Biochemist: An aspartate sits on a helix beside a leucine and an alanine, a charge next to a greasy patch. That is part of our site on ribonuclease VapC from Alphaproteobacteria, and the binder is a nanobody.

Target: MIYLDTSVLIAAHTIEPESDRALTWLAANSHEVLAISPWNLTEFASGLSRKVRTGKLLSEERDRTATAFAAFRHRTLEMLPLHPEHFESAAQMASIADTGLRASDALHLAIAAEAGCTLATFDKVFERAAHRFGVPIAKI

Starting nanobody: QVQLQESGGGLVQPGGSLRLSCAASGTSSSLDLAGWYRQAPGKERELVASILFEGFTSYAESVEGRFTISRDNVKNTLYLQMNSLKPEDTAMYYCRDFTSSSWGQGTQVTVSS

This is the structural model for those sequences.
Amino acid sequence: MIYLDTSVLIAAHTIEPESDRALTWLAANSHEVLAISPWNLTEFASGLSRKVRTGKLLSEERDRTATAFAAFRHRTLEMLPLHPEHFESAAQMASIADTGLRASDALHLAIAAEAGCTLATFDKVFERAAHRFGVPIAKI
Amino acid sequence: QVQLQESGGGLVQPGGSLRLSCAASGTSSSLDLAGWYRQAPGKERELVASILFEGFTSYAESVEGRFTISRDNVKNTLYLQMNSLKPEDTAMYYCRDFTSSSWGQGTQVTVSS
């Protein structure tokens, strides 16, 4: 089971510099069980709103993209549960100062670790932190 | 393996239209995850339109509202309908099947008076 960082999902559903990498990786891993959590839903919505604010996406296109992601998610992705214990584990991981781990990424890491997932991300800081906590990394 | 053959390029006046086709052949390709790229002289190749497994489409800002990607699963063919063409759309256009990582050889689109 491979847990997806939200940036991979945004790159697959919009046209941006990482889109080629995201689409190529998703095609190559279509036989794998791909997973997200409810936290990805919040981040995806926030990421699209940022693209609208910065002029990289029109509001109508944002709405169409959100609909496409909901359909993709329902058909293709496993939804992992989010529990209070994930936030406690994430806080413990984030407290290790030398990782550079953001609070949002710590929550993903706690969920992925509990579920025994491999992590897929474009972010090298997140990748290094995941490795340090014994979470395997998918090559992307 | 999968082979891709683009066609439908040519010379067109500004404001004109072209329909590009990309026929896939070889093993059982489906073009379920595919895209159109373009490369203008002196520029890097850029993704301009993509289509996902479920048939949802995405477009680069520069072509949104003017270009439409579609596919015909019976003919195993990907299309790019290009309307309201501008001189800045002049490029070599390539299709790509992300599943096989295959590229076509390209078809030239030239928009000039």

Structural biologist: All structures and binding outcomes here come from computation, not measurement. Numbering runs sequentially along each chain, without an antibody scheme. That aspartate, target D20, meets binder R96 and Y37. Binder L33 and F98 cover the neighboring patch, while CDR2 stretches from target H13 and I15 to the helix bearing A68.

Biochemist: Up, down, or flat: how does the binder variant L33→Y/S58→N affect binding?

Structural biologist: Sharply down, by prediction. In CDR1, L33 touches target L23 and A27, but tyrosine keeps only A27. In CDR2, S58 hydrogen-bonds to the target's H13 backbone and rests on I15; asparagine touches both but loses the bond. Either mutation could be responsible, and the starting design remains our baseline.

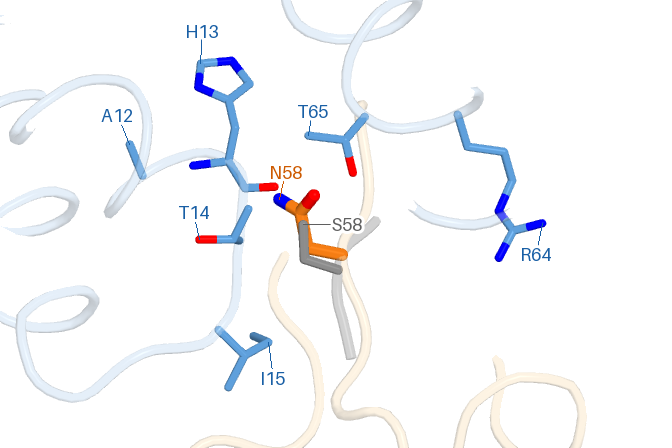
S58→N near target H13, T14 and I15, with the old side chain gray, the new one orange and target residues blue. The close-ups each come from a single predicted structure, whose polar contacts are dashed; the discussion ignores those that don't recur across predictions.

Biochemist: Is binding diminished in the F56→W variant?

Structural biologist: Yes, predicted binding is diminished. This CDR2 phenylalanine lies against target A68. Tryptophan keeps that contact and adds T67, so the contacts alone don't explain the decline. Perhaps the double ring fits less comfortably against the helix.

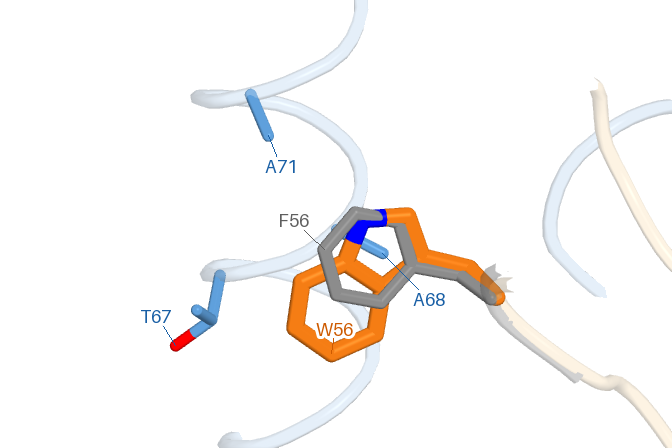
F56→W beside target T67, A68 and A71.

Biochemist: Would R96→K strengthen the binder's grip?

Structural biologist: Yes, the modelled grip strengthens. Arginine in CDR3 forms a salt bridge with target D20. Lysine preserves it and adds a hydrogen bond to target T24, suggesting that its compact charged tip suits this spot better. K96 joins the baseline.

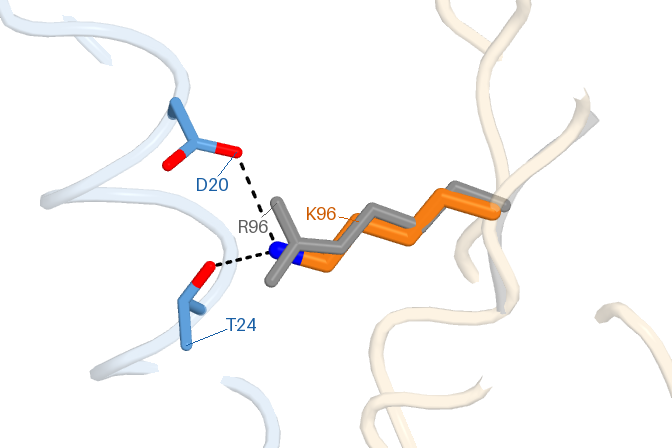
R96→K with target D20 and T24.

Biochemist: Before I put S58→Y on the order sheet, does it hurt binding?

Structural biologist: Yes, binding is expected to suffer badly. Serine's bond to the target's H13 backbone disappears, and the ring spreads across H13, I15, T65 and A68. Meanwhile, binder F56 loses target R64 and T65 and picks up A71. I infer that tyrosine crowds its neighbor, so touching more of the target need not mean fitting better.

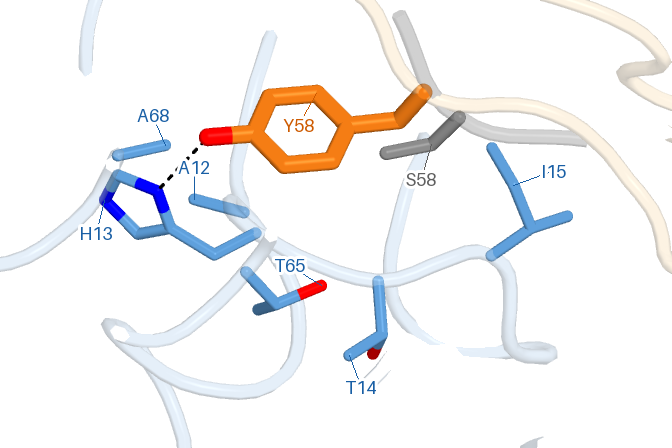
S58→Y among target H13, I15, T65 and A68.

Biochemist: Is L33→V/T99→M up, down, or flat?

Structural biologist: Flat, as computed. Valine retains leucine's contacts with target L23 and A27. In CDR3, T99 only grazes A27, whereas methionine settles against it. Binder K96 loses its bond to target T24, so small gains and losses may cancel. The baseline stands.

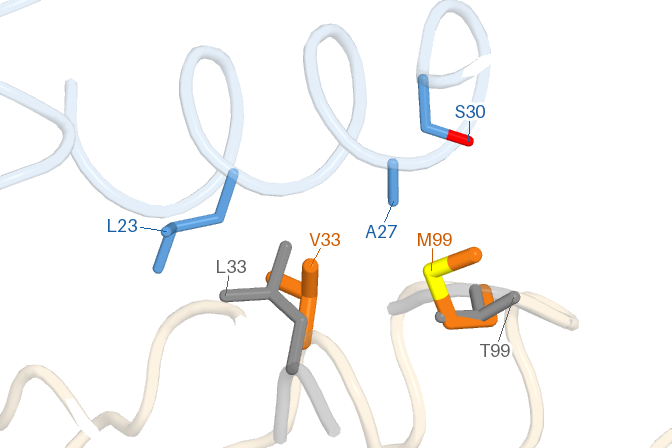
L33→V/T99→M near target L23, A27 and S30.

Biochemist: Does K96→S diminish binding?

Structural biologist: Yes, greatly in the prediction. Lysine engages target D20 and T24, while serine is short and uncharged. The variant cannot be placed reliably on the target, so I can't describe new contacts, but losing the salt bridge is a plausible cause.

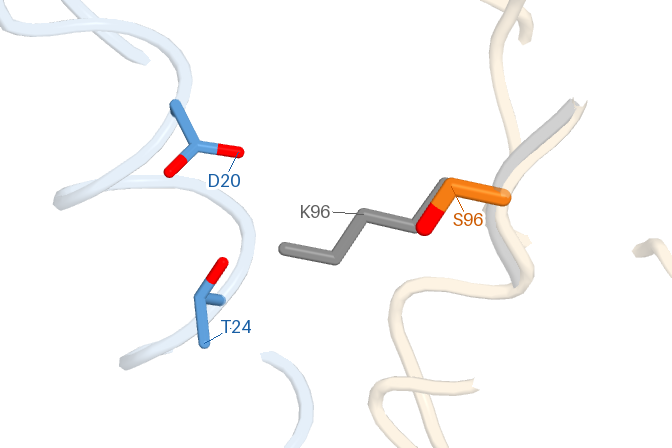
K96→S laid onto the earlier design's pose, beside target D20 and T24.

Biochemist: Would F98→L/S101→D tighten the grip?

Structural biologist: No, the predicted grip is far weaker. In the baseline's CDR3, F98 lies on target L23 and T24, and S101 just brushes T24. No dependable binding arrangement emerges for the variant. Removing the ring could matter, as could adding an acid near the helix carrying target D20; this pair cannot separate them.

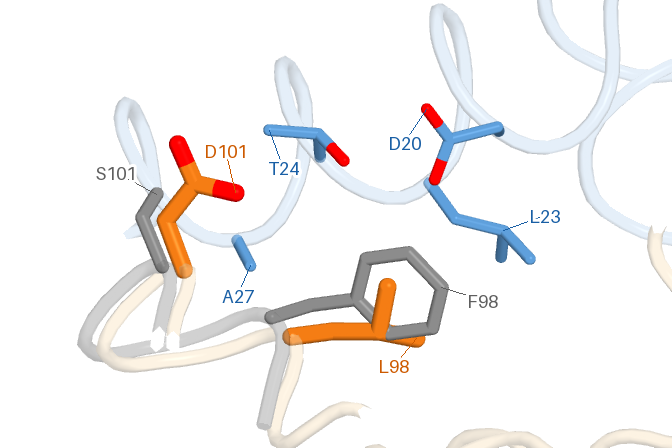
F98→L/S101→D with target D20, L23, T24 and A27.

Biochemist: Before I order L52→T/T99→S, does it hurt binding?

Structural biologist: No, it is essentially neutral in the model. L52 in CDR2 leans on target H13, while threonine finds no consistent partner. Serine at 99 skims target A27 just as threonine does. Neither original side chain seems to bear much load, and we keep the baseline.

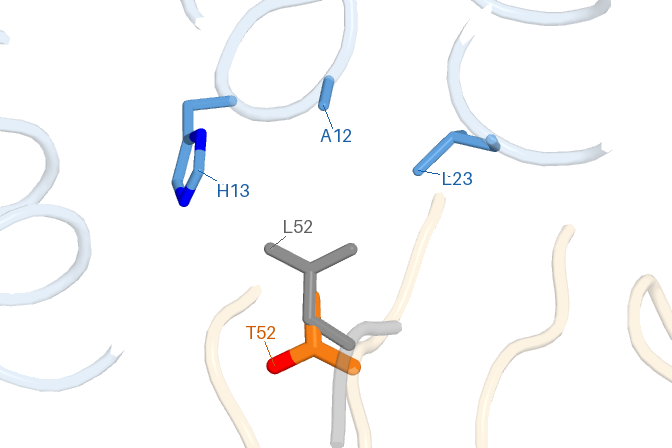
L52→T near target A12, H13 and L23.

Biochemist: Up, down, or flat for F56→L/S58→R?

Structural biologist: Down, in the prediction. Leucine keeps the baseline phenylalanine's contacts with target R64, T65 and A68, and adds H13. Arginine gives up serine's bond to the H13 backbone and lies along target I15 and E61, without forming a salt bridge. Binder L33 also loses target A27. A long side chain at 58 may disturb the fit, though leucine could share the blame.

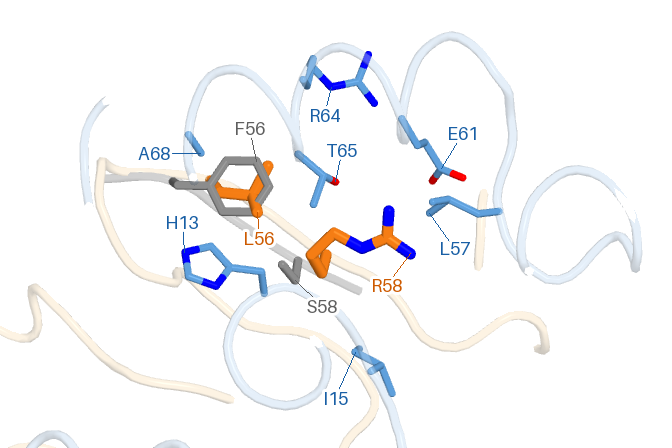
F56→L/S58→R among target H13, I15, E61, R64, T65 and A68.

Biochemist: Is binding diminished with K96→L?

Structural biologist: Yes, computed binding drops steeply, and the variant's placement is uncertain. Leucine offers hydrocarbon bulk but cannot reproduce lysine's salt bridge to target D20 or hydrogen bond to T24. Since both serine and leucine fare badly, positive charge looks like the requirement.

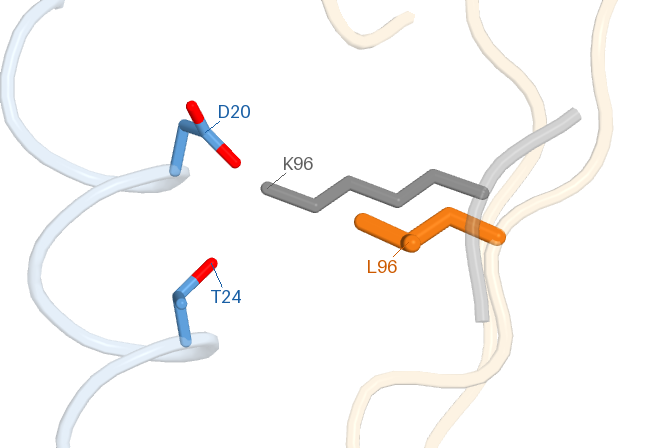
K96→L beside target D20 and T24.

Biochemist: Would E54→A/F98→Y strengthen the hold on the target?

Structural biologist: No, the expected hold weakens greatly. In this baseline, E54 of CDR2 forms a salt bridge with target R75, which alanine hardly reaches. Tyrosine at 98 keeps target L23 but loses T24, perhaps because its hydroxyl shifts the ring. Binder F56 also slips off target R64 and T65. I can't assign the loss to one mutation.

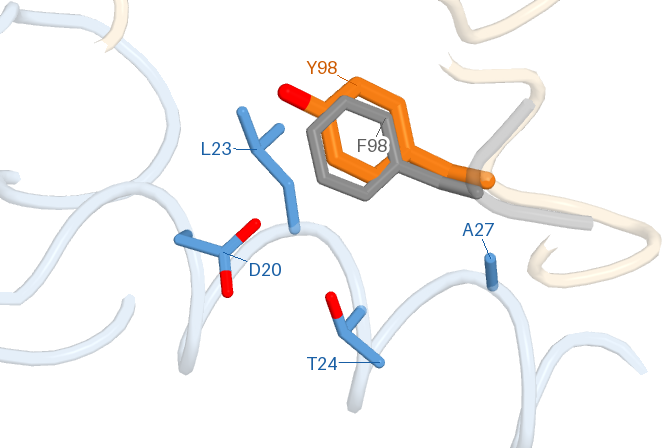
F98→Y near target D20, L23, T24 and A27.

Biochemist: Before F98→L alone goes on the order sheet, does it hurt?

Structural biologist: Yes, predicted binding suffers severely. Leucine still touches target L23 but no longer T24. Being hydrophobic is apparently insufficient; phenylalanine's broad, flat face seems needed to span both. This mutation could account for the earlier F98→L/S101→D result, leaving the aspartate's effect unknown.

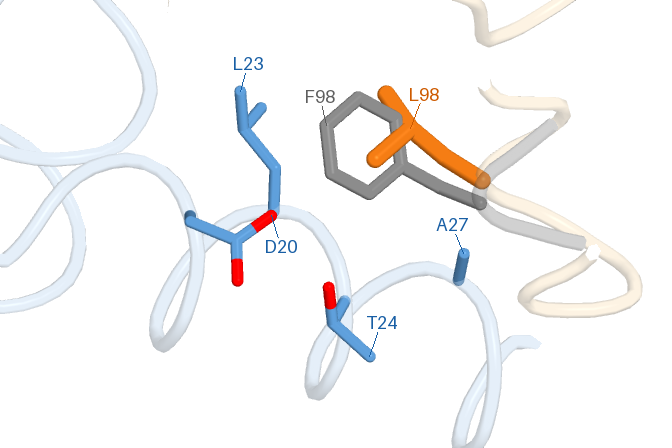
F98→L against target D20, L23, T24 and A27.

Biochemist: Does L33→I/S58→A send binding up, down, or leave it flat?

Structural biologist: Up, as modelled. Isoleucine keeps target L23 and A27 and adds L26, extending the hydrophobic contact. Alanine forfeits serine's bond to the H13 backbone but nestles against target T14 and I15. Binder K96 loses its bond to target T24, so neither hydrogen bond appears essential. Closer nonpolar packing may explain the gain, but the credit belongs to the pair, and both enter the baseline.

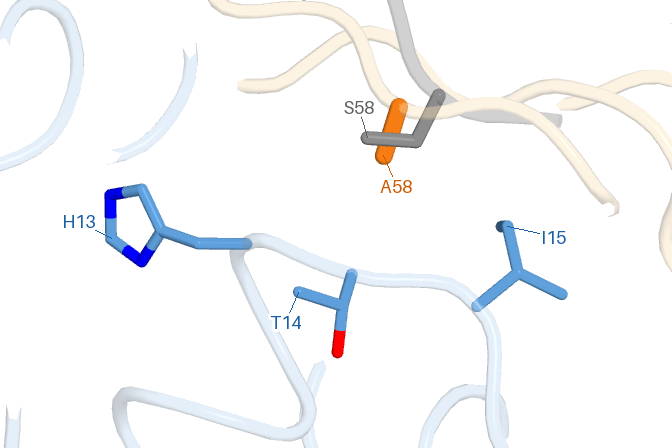
S58→A beside target H13, T14 and I15.

Biochemist: Is binding diminished in the A58→H variant?

Structural biologist: Yes, the prediction is much poorer. Histidine touches target H13 and restores the hydrogen bond to its backbone, yet loses alanine's contacts with T14 and I15. Every variant with something larger than serine here fares worse, which suggests that size matters more than that bond.

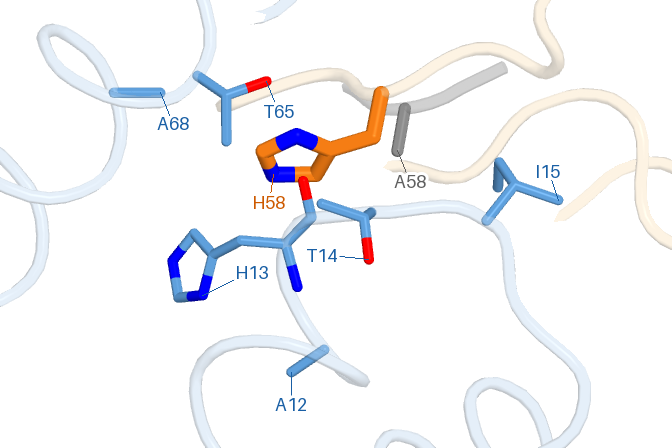
A58→H among target H13, T14, I15, T65 and A68.

Biochemist: Would F56→Y strengthen the grip?

Structural biologist: No, computed binding stays roughly where it is. Phenylalanine now lies on target A68, A71 and F72, and tyrosine retains the two alanines. A single ring seems to fit with or without a hydroxyl, so F56 stays.

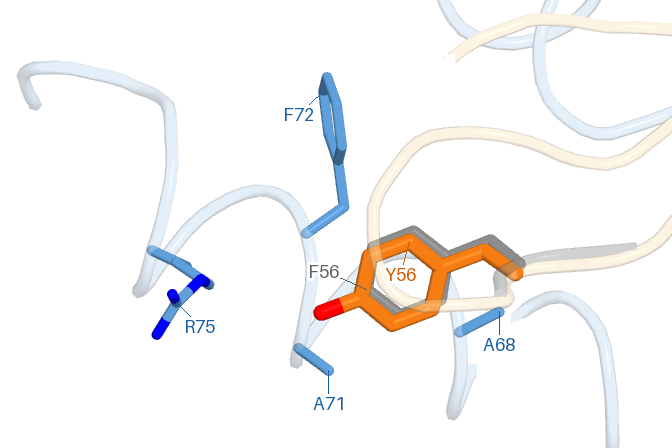
F56→Y near target A68, A71 and F72.

Biochemist: Before I order L52→Q, does binding suffer?

Structural biologist: No, the predicted effect is about neutral. Glutamine trades leucine's packing on target H13 and F72 for a hydrogen bond to the A12 backbone. Binder K96 regains target T24, while binder I33 loses target L26. Position 52 again looks tolerant of a polar residue, and the baseline is unchanged.

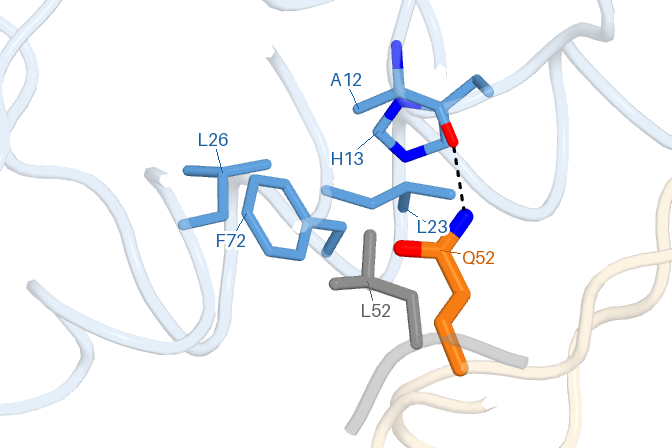
L52→Q among target A12, H13 and F72.

Biochemist: Up, down, or flat with E54→D?

Structural biologist: Up, according to the model. In the current baseline, glutamate only grazes target R75, and aspartate just brushes F72 and R75, so direct contacts explain little. Nearby, binder F53 gains target T76, binder F56 regains target R64, and binder T57 adds a backbone hydrogen bond to R64, although binder E64 loses its salt bridge to that arginine. The shorter side chain may let CDR2 settle better. D54 is carried forward.

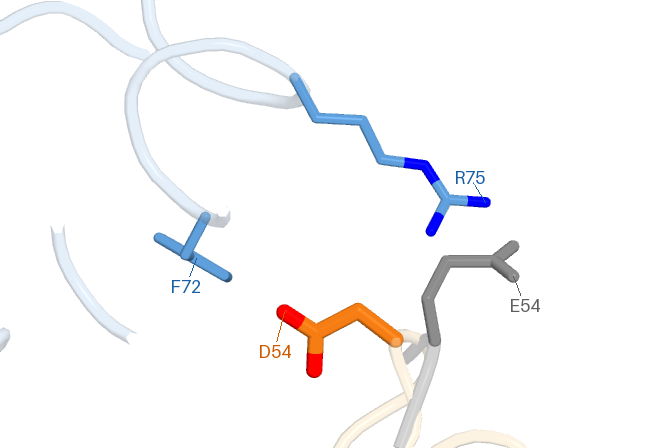
E54→D beside target F72 and R75.

Biochemist: Which design comes out best overall?

Structural biologist: The one carrying L33→I/E54→D/S58→A/R96→K. It is predicted to bind far better than the starting nanobody, with a confidently modelled interface.

Final nanobody: QVQLQESGGGLVQPGGSLRLSCAASGTSSSLDIAGWYRQAPGKERELVASILFDGFTAYAESVEGRFTISRDNVKNTLYLQMNSLKPEDTAMYYCKDFTSSSWGQGTQVTVSS

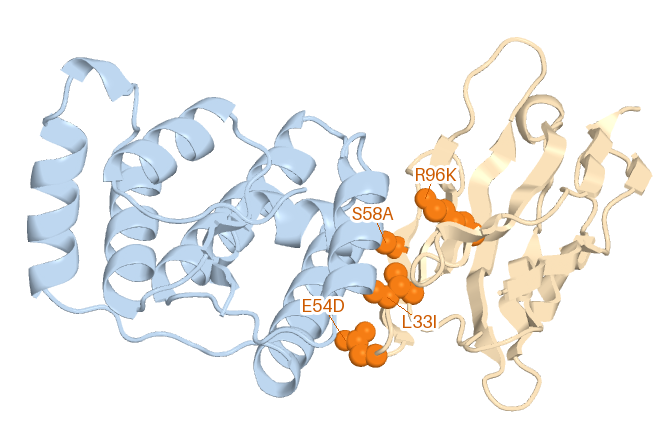
The whole final complex, with the target pale blue, the binder pale orange and side chains that differ from the start as orange spheres.

Biochemist: So what does this target want from a binder?

Structural biologist: The predictions favor a positive charge facing target D20, with lysine preferred to arginine at binder 96. Beside it, they favor phenylalanine at 98 across target L23 and T24. At 33, a branched aliphatic residue suits the patch of target L23, L26 and A27; isoleucine does well there when paired with alanine at 58.

In CDR2, they favor a small residue at 58 against target T14 and I15, a single aromatic ring at 56 over target A68, and aspartate over glutamate at 54. Binder positions 52 and 99 appear forgiving.

They argue against removing the charge at 96, swapping the ring at 98 for leucine, or placing tryptophan at 56. Bulk at 58 is also disfavored, even when it brings more contacts or a hydrogen bond.